Biochemist: How does one small protein grip a site that mixes exposed backbone, aromatic rings and flexible charged side chains? Our target is a PadR N-terminal domain-containing transcription regulator from Bacillota, and the binder is an 85-residue helical miniprotein.

The target sequence is: MAYNGGPMTEAMYYVLLALMRPNHGYQLMHAITEVSNDRLKMGPGTLYGVLSRMQKDGLILLAEDDGRRKTYQITPKGEHALRIEYGRLKALIEDSSILREVDEDE

The starting binder is: GKEIIEFAKELVEMVKFGFTIDDIDEMFEDWVKGKDKKTYRILKRFYDAAKKYAEKARGKNEKERAKLAKELEKELEKIIEEELQ

Backbone model:
Amino acid sequence: MAYNGGPMTEAMYYVLLALMRPNHGYQLMHAITEVSNDRLKMGPGTLYGVLSRMQKDGLILLAEDDGRRKTYQITPKGEHALRIEYGRLKALIEDSSILREVDEDE
Amino acid sequence: GKEIIEFAKELVEMVKFGFTIDDIDEMFEDWVKGKDKKTYRILKRFYDAAKKYAEKARGKNEKERAKLAKELEKELEKIIEEELQ
């Protein structure tokens, strides 16, 4: 079933970006901090909630759980949702030409 | 001081939410970088306690993990009282 869960949150966006390569719990928290340039620092409880929701929605899957490591990865549905959101954000930036013109008046 | 309390809180959450021993190992290695000997000792005590509870939590459901996390929280509070009081 195709994803249709409404606007993607910033947290969901960065988690999906970080999971373009399979990753696990604590390392994923690090990857999220890095890809967001320290703008988003996600604690374990918040990460668990986002992962649980995205797994339920089919955007990610638990690729391995061997008792010492839980490895998640993005699904084709998740990548599709991520690329749609990227296009939406890009369009918003491209539509914002008046903000670039105001900066030039100084 | 406040970083010690934050580390303890994150460990309790890791046990509660089913994070693994590898996750706890990696967090500990990251957090102890650059810390003085007293802080390292306190974080190590937290880490040792958290690993014990994470092992007990392996394979448990959410209710059982929450109970273990509460027990861990009480143990960490005792360590805080001993080391910072």

Structural biologist: Every structure and binding effect here is computed, with nothing measured experimentally. Each trial makes substitutions in the reference, meaning the best binder so far. Residues belong to the binder unless I assign them to the target.

Biochemist: Suppose D23E were present. Would this become a poorer binder?

Structural biologist: Yes, a much poorer one is predicted. D23, in helix 2, lies against target G25 and Y26 and hydrogen-bonds to the latter's backbone. Glutamate bonds to both backbones, but the neighbouring binder loop loses contacts with target L47, R69 and K70. Its extra methylene may push the partners out of register.

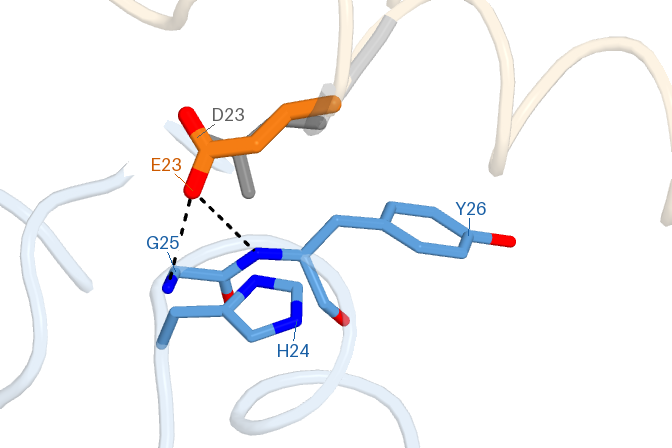
D23E beside target H24, G25 and Y26, with the old side chain gray, the new one orange and target residues blue. Each close-up shows one of several predicted models, with close polar atoms joined by dashes; the text follows the consensus of the predictions, so the two can differ.

Biochemist: What's the likely effect of D22Y?

Structural biologist: Likely no real change in predicted binding. D22, in helix 2, forms salt bridges with target R68 and R69. Tyrosine instead rests against both and hydrogen-bonds to R69, perhaps offsetting the missing charge and the contacts lost nearby.

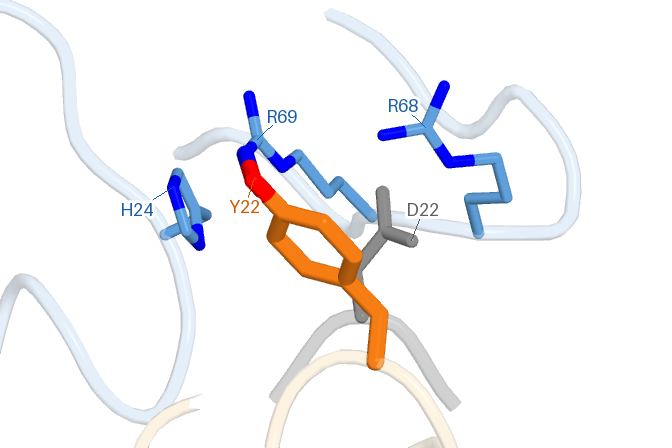
D22Y with target H24, R68 and R69.

Biochemist: Compare the E62L variant with the reference: which binds more tightly?

Structural biologist: Neither; the predictions look equivalent. E62, in helix 4, hydrogen-bonds to target Y48, which leucine only grazes, while F19 gains contact with target M29. That hydrogen bond seems dispensable.

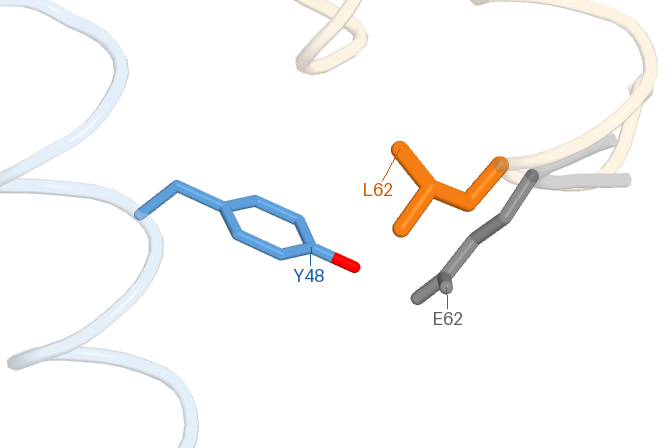
E62L with target Y48.

Biochemist: Assuming the D22M variant were built, would it beat the reference?

Structural biologist: Probably not; they're predicted to be even. Methionine gives up the salt bridges and lies against target R69. As with tyrosine, this suggests that position 22 can manage without a charge.

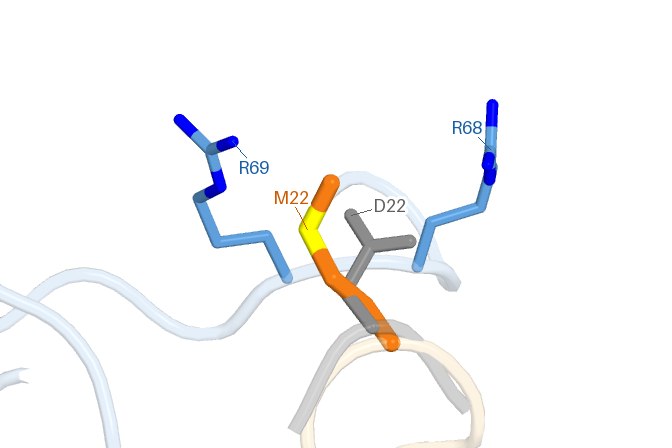
D22M with target R68 and R69.

Biochemist: Tighter or looser binding after R58Y?

Structural biologist: Tighter, by prediction, so this becomes the reference. R58, in a loop, touches target G67. Tyrosine keeps that contact and adds packing and a hydrogen bond with target D65, while D22 gains a backbone-to-backbone bond with target R68. The stiffer side chain may help seat this target loop.

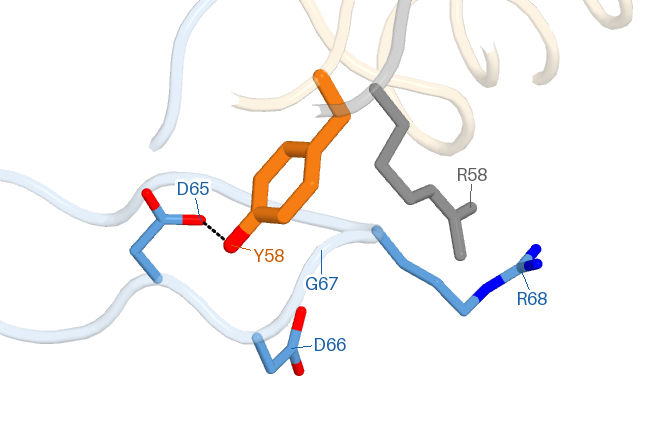
R58Y with target D65, D66, G67 and R68.

Biochemist: Suppose F17W were present. Would binding suffer?

Structural biologist: No, it's expected to be about as good as before. F17, in helix 1, sits against target G45 and Y48. The larger tryptophan also reaches target P44, but M14 loses its contact there, so the changes may cancel.

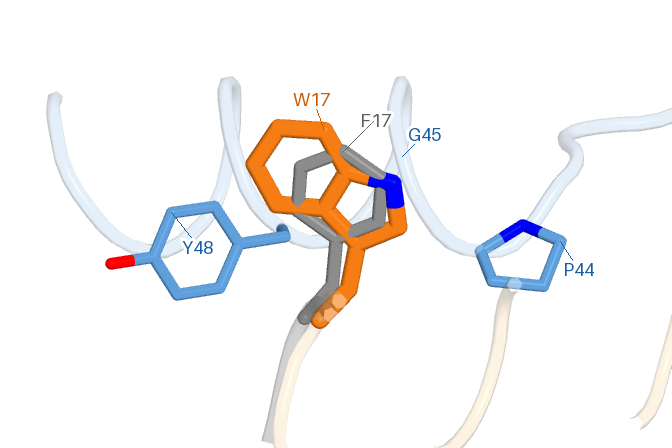
F17W with target P44, G45 and Y48.

Biochemist: What's the likely effect of E10I, G18D and I21V together?

Structural biologist: A predicted gain in binding, and all three are carried forward. In the loop, G18's backbone bond to target K70 gives way to a salt bridge from aspartate, which also touches target Y48. Position 10, in helix 1, still meets target P44, and position 21, in helix 2, still only brushes target R68. The charge pair is a plausible cause, but this trial cannot apportion credit.

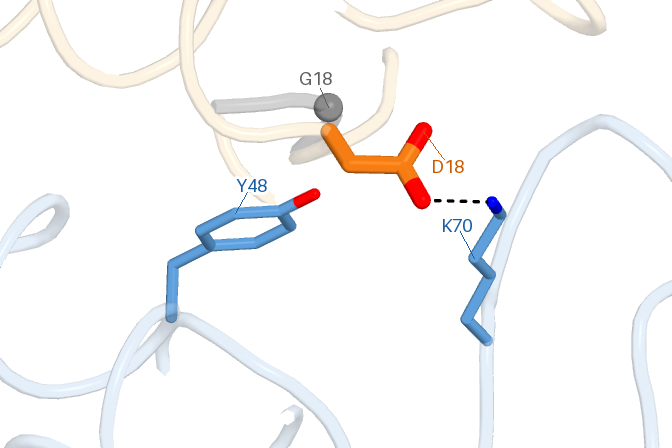
G18D with target Y48 and K70.

Biochemist: Which binds more tightly, the reference or a variant with E13F, F17T and D23L?

Structural biologist: The reference, by a wide computed margin. The substitutions remove the groups through which E13, in helix 1, and D23 bond to the backbone of target G45 and Y26, respectively, along with F17's ring. The variant cannot be placed reliably on the target, so its contacts are unknown.

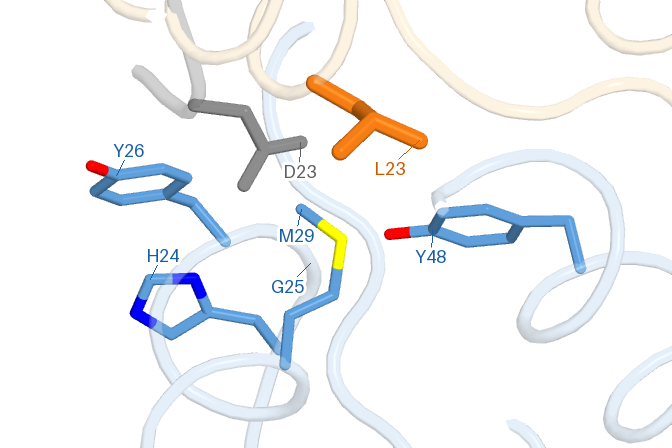
D23L with target H24, G25, Y26, M29 and Y48.

Biochemist: If the M27L variant were built, would it beat the reference?

Structural biologist: Probably not; they're modelled as even. Either side chain at this helix 2 position rests against target Y26, suggesting that leucine supplies a comparable nonpolar surface.

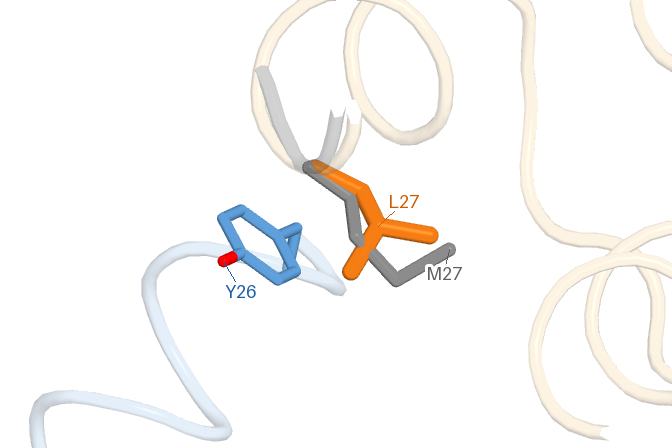
M27L with target Y26.

Biochemist: Tighter or looser after E26Y?

Structural biologist: Looser, according to the prediction. The binder's E26, in helix 2, hydrogen-bonds to target H24 and Q27 and pairs with target R69. Tyrosine offers packing and a hydrogen bond to that arginine but no charge, and D22 loses its salt bridge to target R68. A carboxylate seems better suited to this polar cluster.

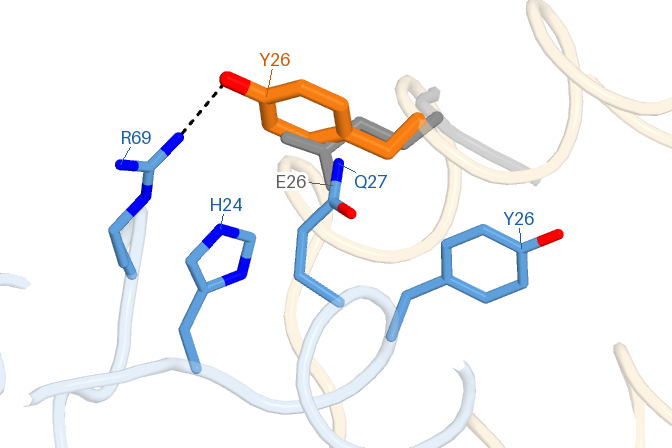
Binder E26Y with target H24, Y26, Q27 and R69.

Biochemist: Suppose E13P, F17L and E26I were present. Would this be a poorer binder?

Structural biologist: Yes, far poorer in the prediction, with no trustworthy bound arrangement. Proline cannot reproduce E13's bond to target G45 and may distort helix 1. Leucine removes the ring beside target Y48, and isoleucine cannot form E26's salt bridge to target R69. Any of these could contribute.

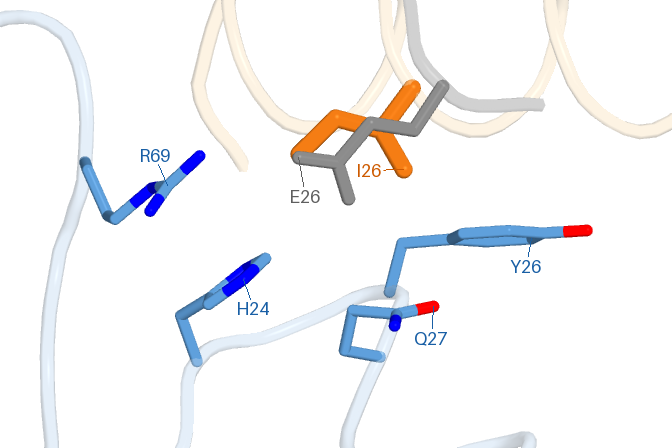
Binder E26I with target H24, Y26, Q27 and R69.

Biochemist: What's the likely effect of combining F17L, D22E and M27K?

Structural biologist: A large predicted loss. The combination removes F17's ring, lengthens the acid facing target R68 and R69, and puts a charge where methionine meets target Y26. The modelled complex is too uncertain to show new contacts or single out a cause.

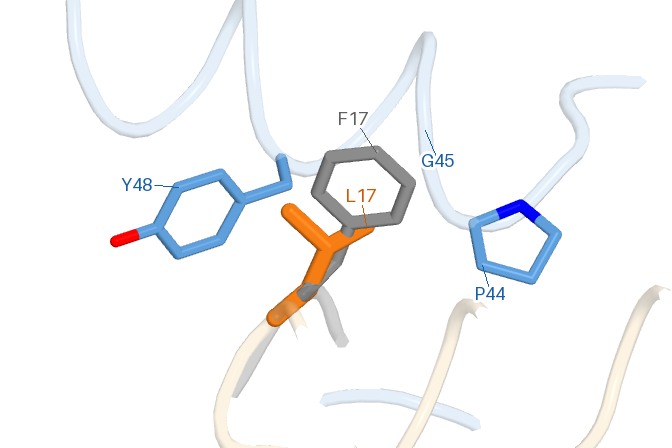
F17L with target P44, G45 and Y48.

Biochemist: Compare T20G with the reference: which binds more tightly?

Structural biologist: The T20G variant is predicted to, and it becomes the reference. The loop threonine touches target R68 and K70 and bonds to R68's backbone. Glycine hardly makes contact, but the backbone of V21 now bonds to that of target R68, and D18's backbone to target K70. Glycine's flexibility may let the loop settle, outweighing losses that include D22's salt bridge to target R69.

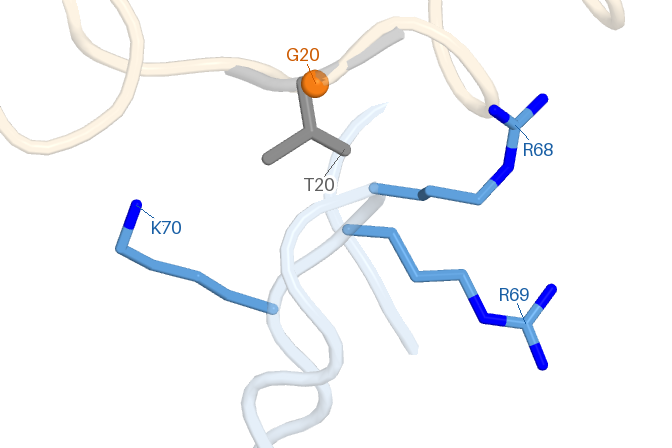
T20G with target R68, R69 and K70.

Biochemist: Assuming the D18I variant were built, would it beat the reference?

Structural biologist: Probably not; it's predicted to fall far short. Isoleucine touches target Y48 but gives up both the salt bridge and the backbone bond to target K70. Hydrogen bonds from Y58 to that lysine and from binder R65 to target Y48 also disappear. The aspartate appears to organize a wider polar network.

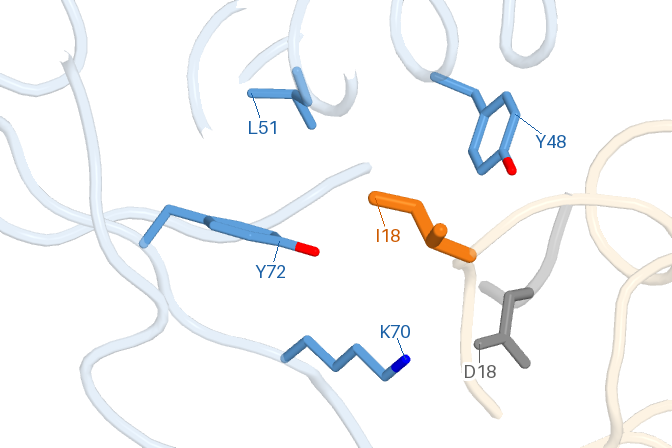
D18I with target Y48, L51, K70 and Y72.

Biochemist: Tighter or looser after F19I, D25T and W31E?

Structural biologist: Much looser, as modelled. The loop residue F19 spans target G25, M29 and P44, whereas isoleucine reaches only P44. In helix 2, threonine drops D25's salt bridge to target R68, and D23 loses its bond to target Y26's backbone. W31 scarcely meets the target and glutamate makes no lasting contact, so any effect there might come through the binder's fold. The contributions cannot be separated.

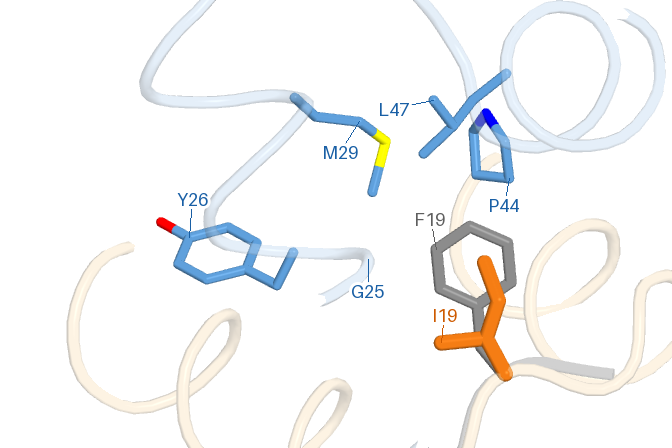
F19I with target G25, Y26, M29, P44 and L47.

Biochemist: Suppose F17W, F19M and D23E were present. Would binding be poorer?

Structural biologist: Yes, the computed loss is large. Tryptophan adds contact with target P44 and glutamate reaches target H24 and R69, but methionine loses F19's contact with target M29, and E26 and Y58 shed hydrogen bonds. Their earlier single trials make D23E a likelier cause than F17W, though F19M may contribute.

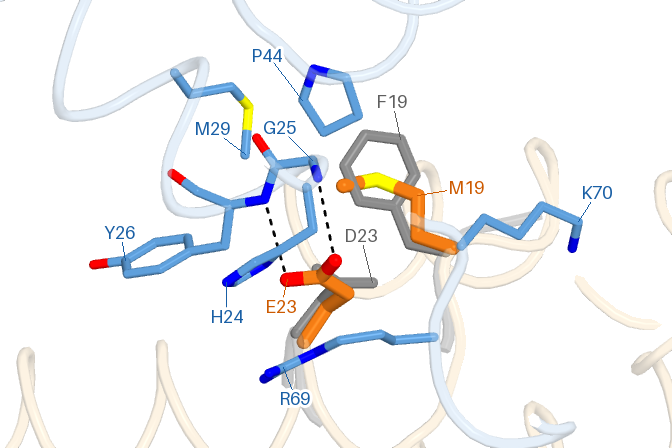
D23E and F19M with target H24, G25, Y26, M29, P44, R69 and K70.

Biochemist: What's the likely effect of K52E?

Structural biologist: No real change is expected. Neither side chain at this helix 3 position makes lasting contact with the target, which probably explains why reversing the charge is tolerated.

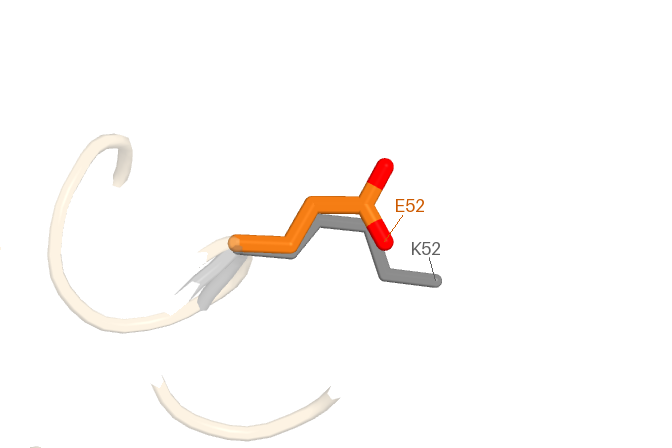
K52E, with no target residue near enough to be drawn.

Biochemist: Between F17K and the reference, which binds more tightly?

Structural biologist: The reference does, in the prediction. Lysine still lies against target G45 and Y48, but E13 loses its bond to G45's backbone. A flexible, charged chain probably supports this patch less well than an aromatic ring.

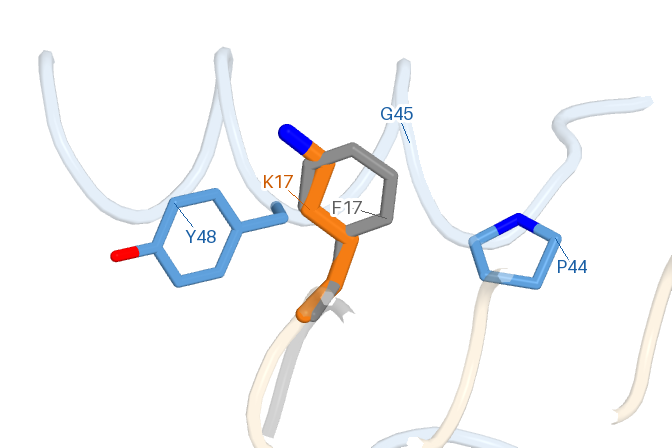
F17K with target P44, G45 and Y48.

Biochemist: Assuming the D23G variant were built, would it beat the reference?

Structural biologist: Probably not; it's expected to fall short. Glycine loses aspartate's bond to the backbone of target Y26 and nearly all contact with that residue, and Y58 loses its bond to target K70. Extra packing by F19 and E26 apparently fails to compensate.

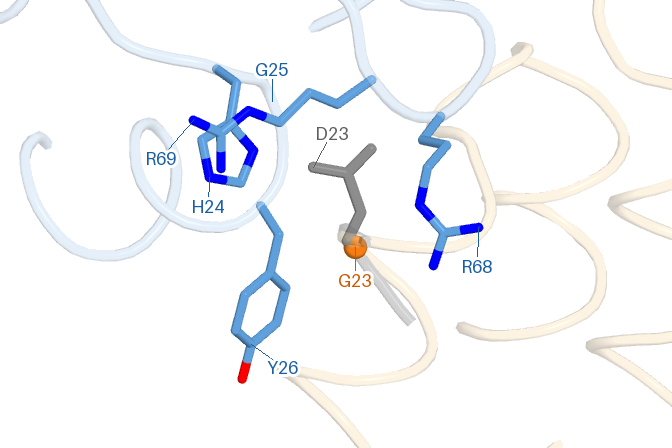
D23G with target H24, G25, Y26, R68 and R69.

Biochemist: Which design comes out best overall?

Structural biologist: The one carrying E10I, G18D, T20G, I21V and R58Y. It is predicted to bind far better than the starting design, with a confidently modelled interface.

Its sequence is: GKEIIEFAKILVEMVKFDFGVDDIDEMFEDWVKGKDKKTYRILKRFYDAAKKYAEKAYGKNEKERAKLAKELEKELEKIIEEELQ

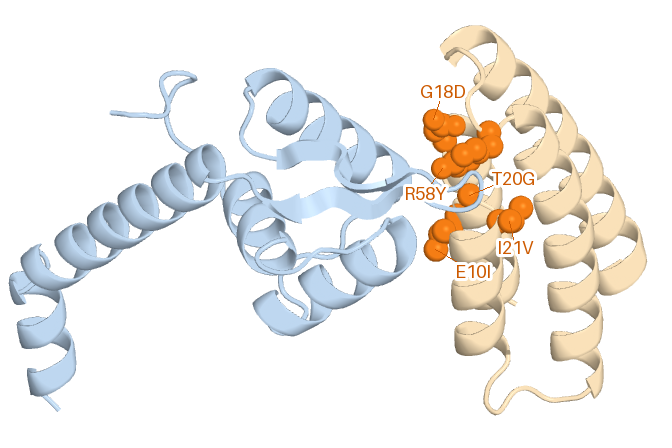
The final complex, with the target pale blue, the binder pale orange and side chains that differ from the start as orange spheres.

Biochemist: So what does this target want from a binder?

Structural biologist: The predictions favor precisely placed acids: D18 at target K70, D23 at the backbone of target Y26, and E26 among target H24, Q27 and R69. They also favor glycine at 20, apparently letting the neighbouring backbone bond to the target, and tyrosine at 58 against target D65 and its adjoining loop.

For packing, they favor an aromatic ring at 17 against target G45 and Y48, and probably phenylalanine at 19, although that position changes only in combinations. Position 27 accepts methionine or leucine, and positions 22, 52 and 62 tolerate the single substitutions tried.

They argue against lengthening or removing the side chain of D23, exchanging the acids at 18 or 26 for bulky uncharged residues, and putting lysine at 17.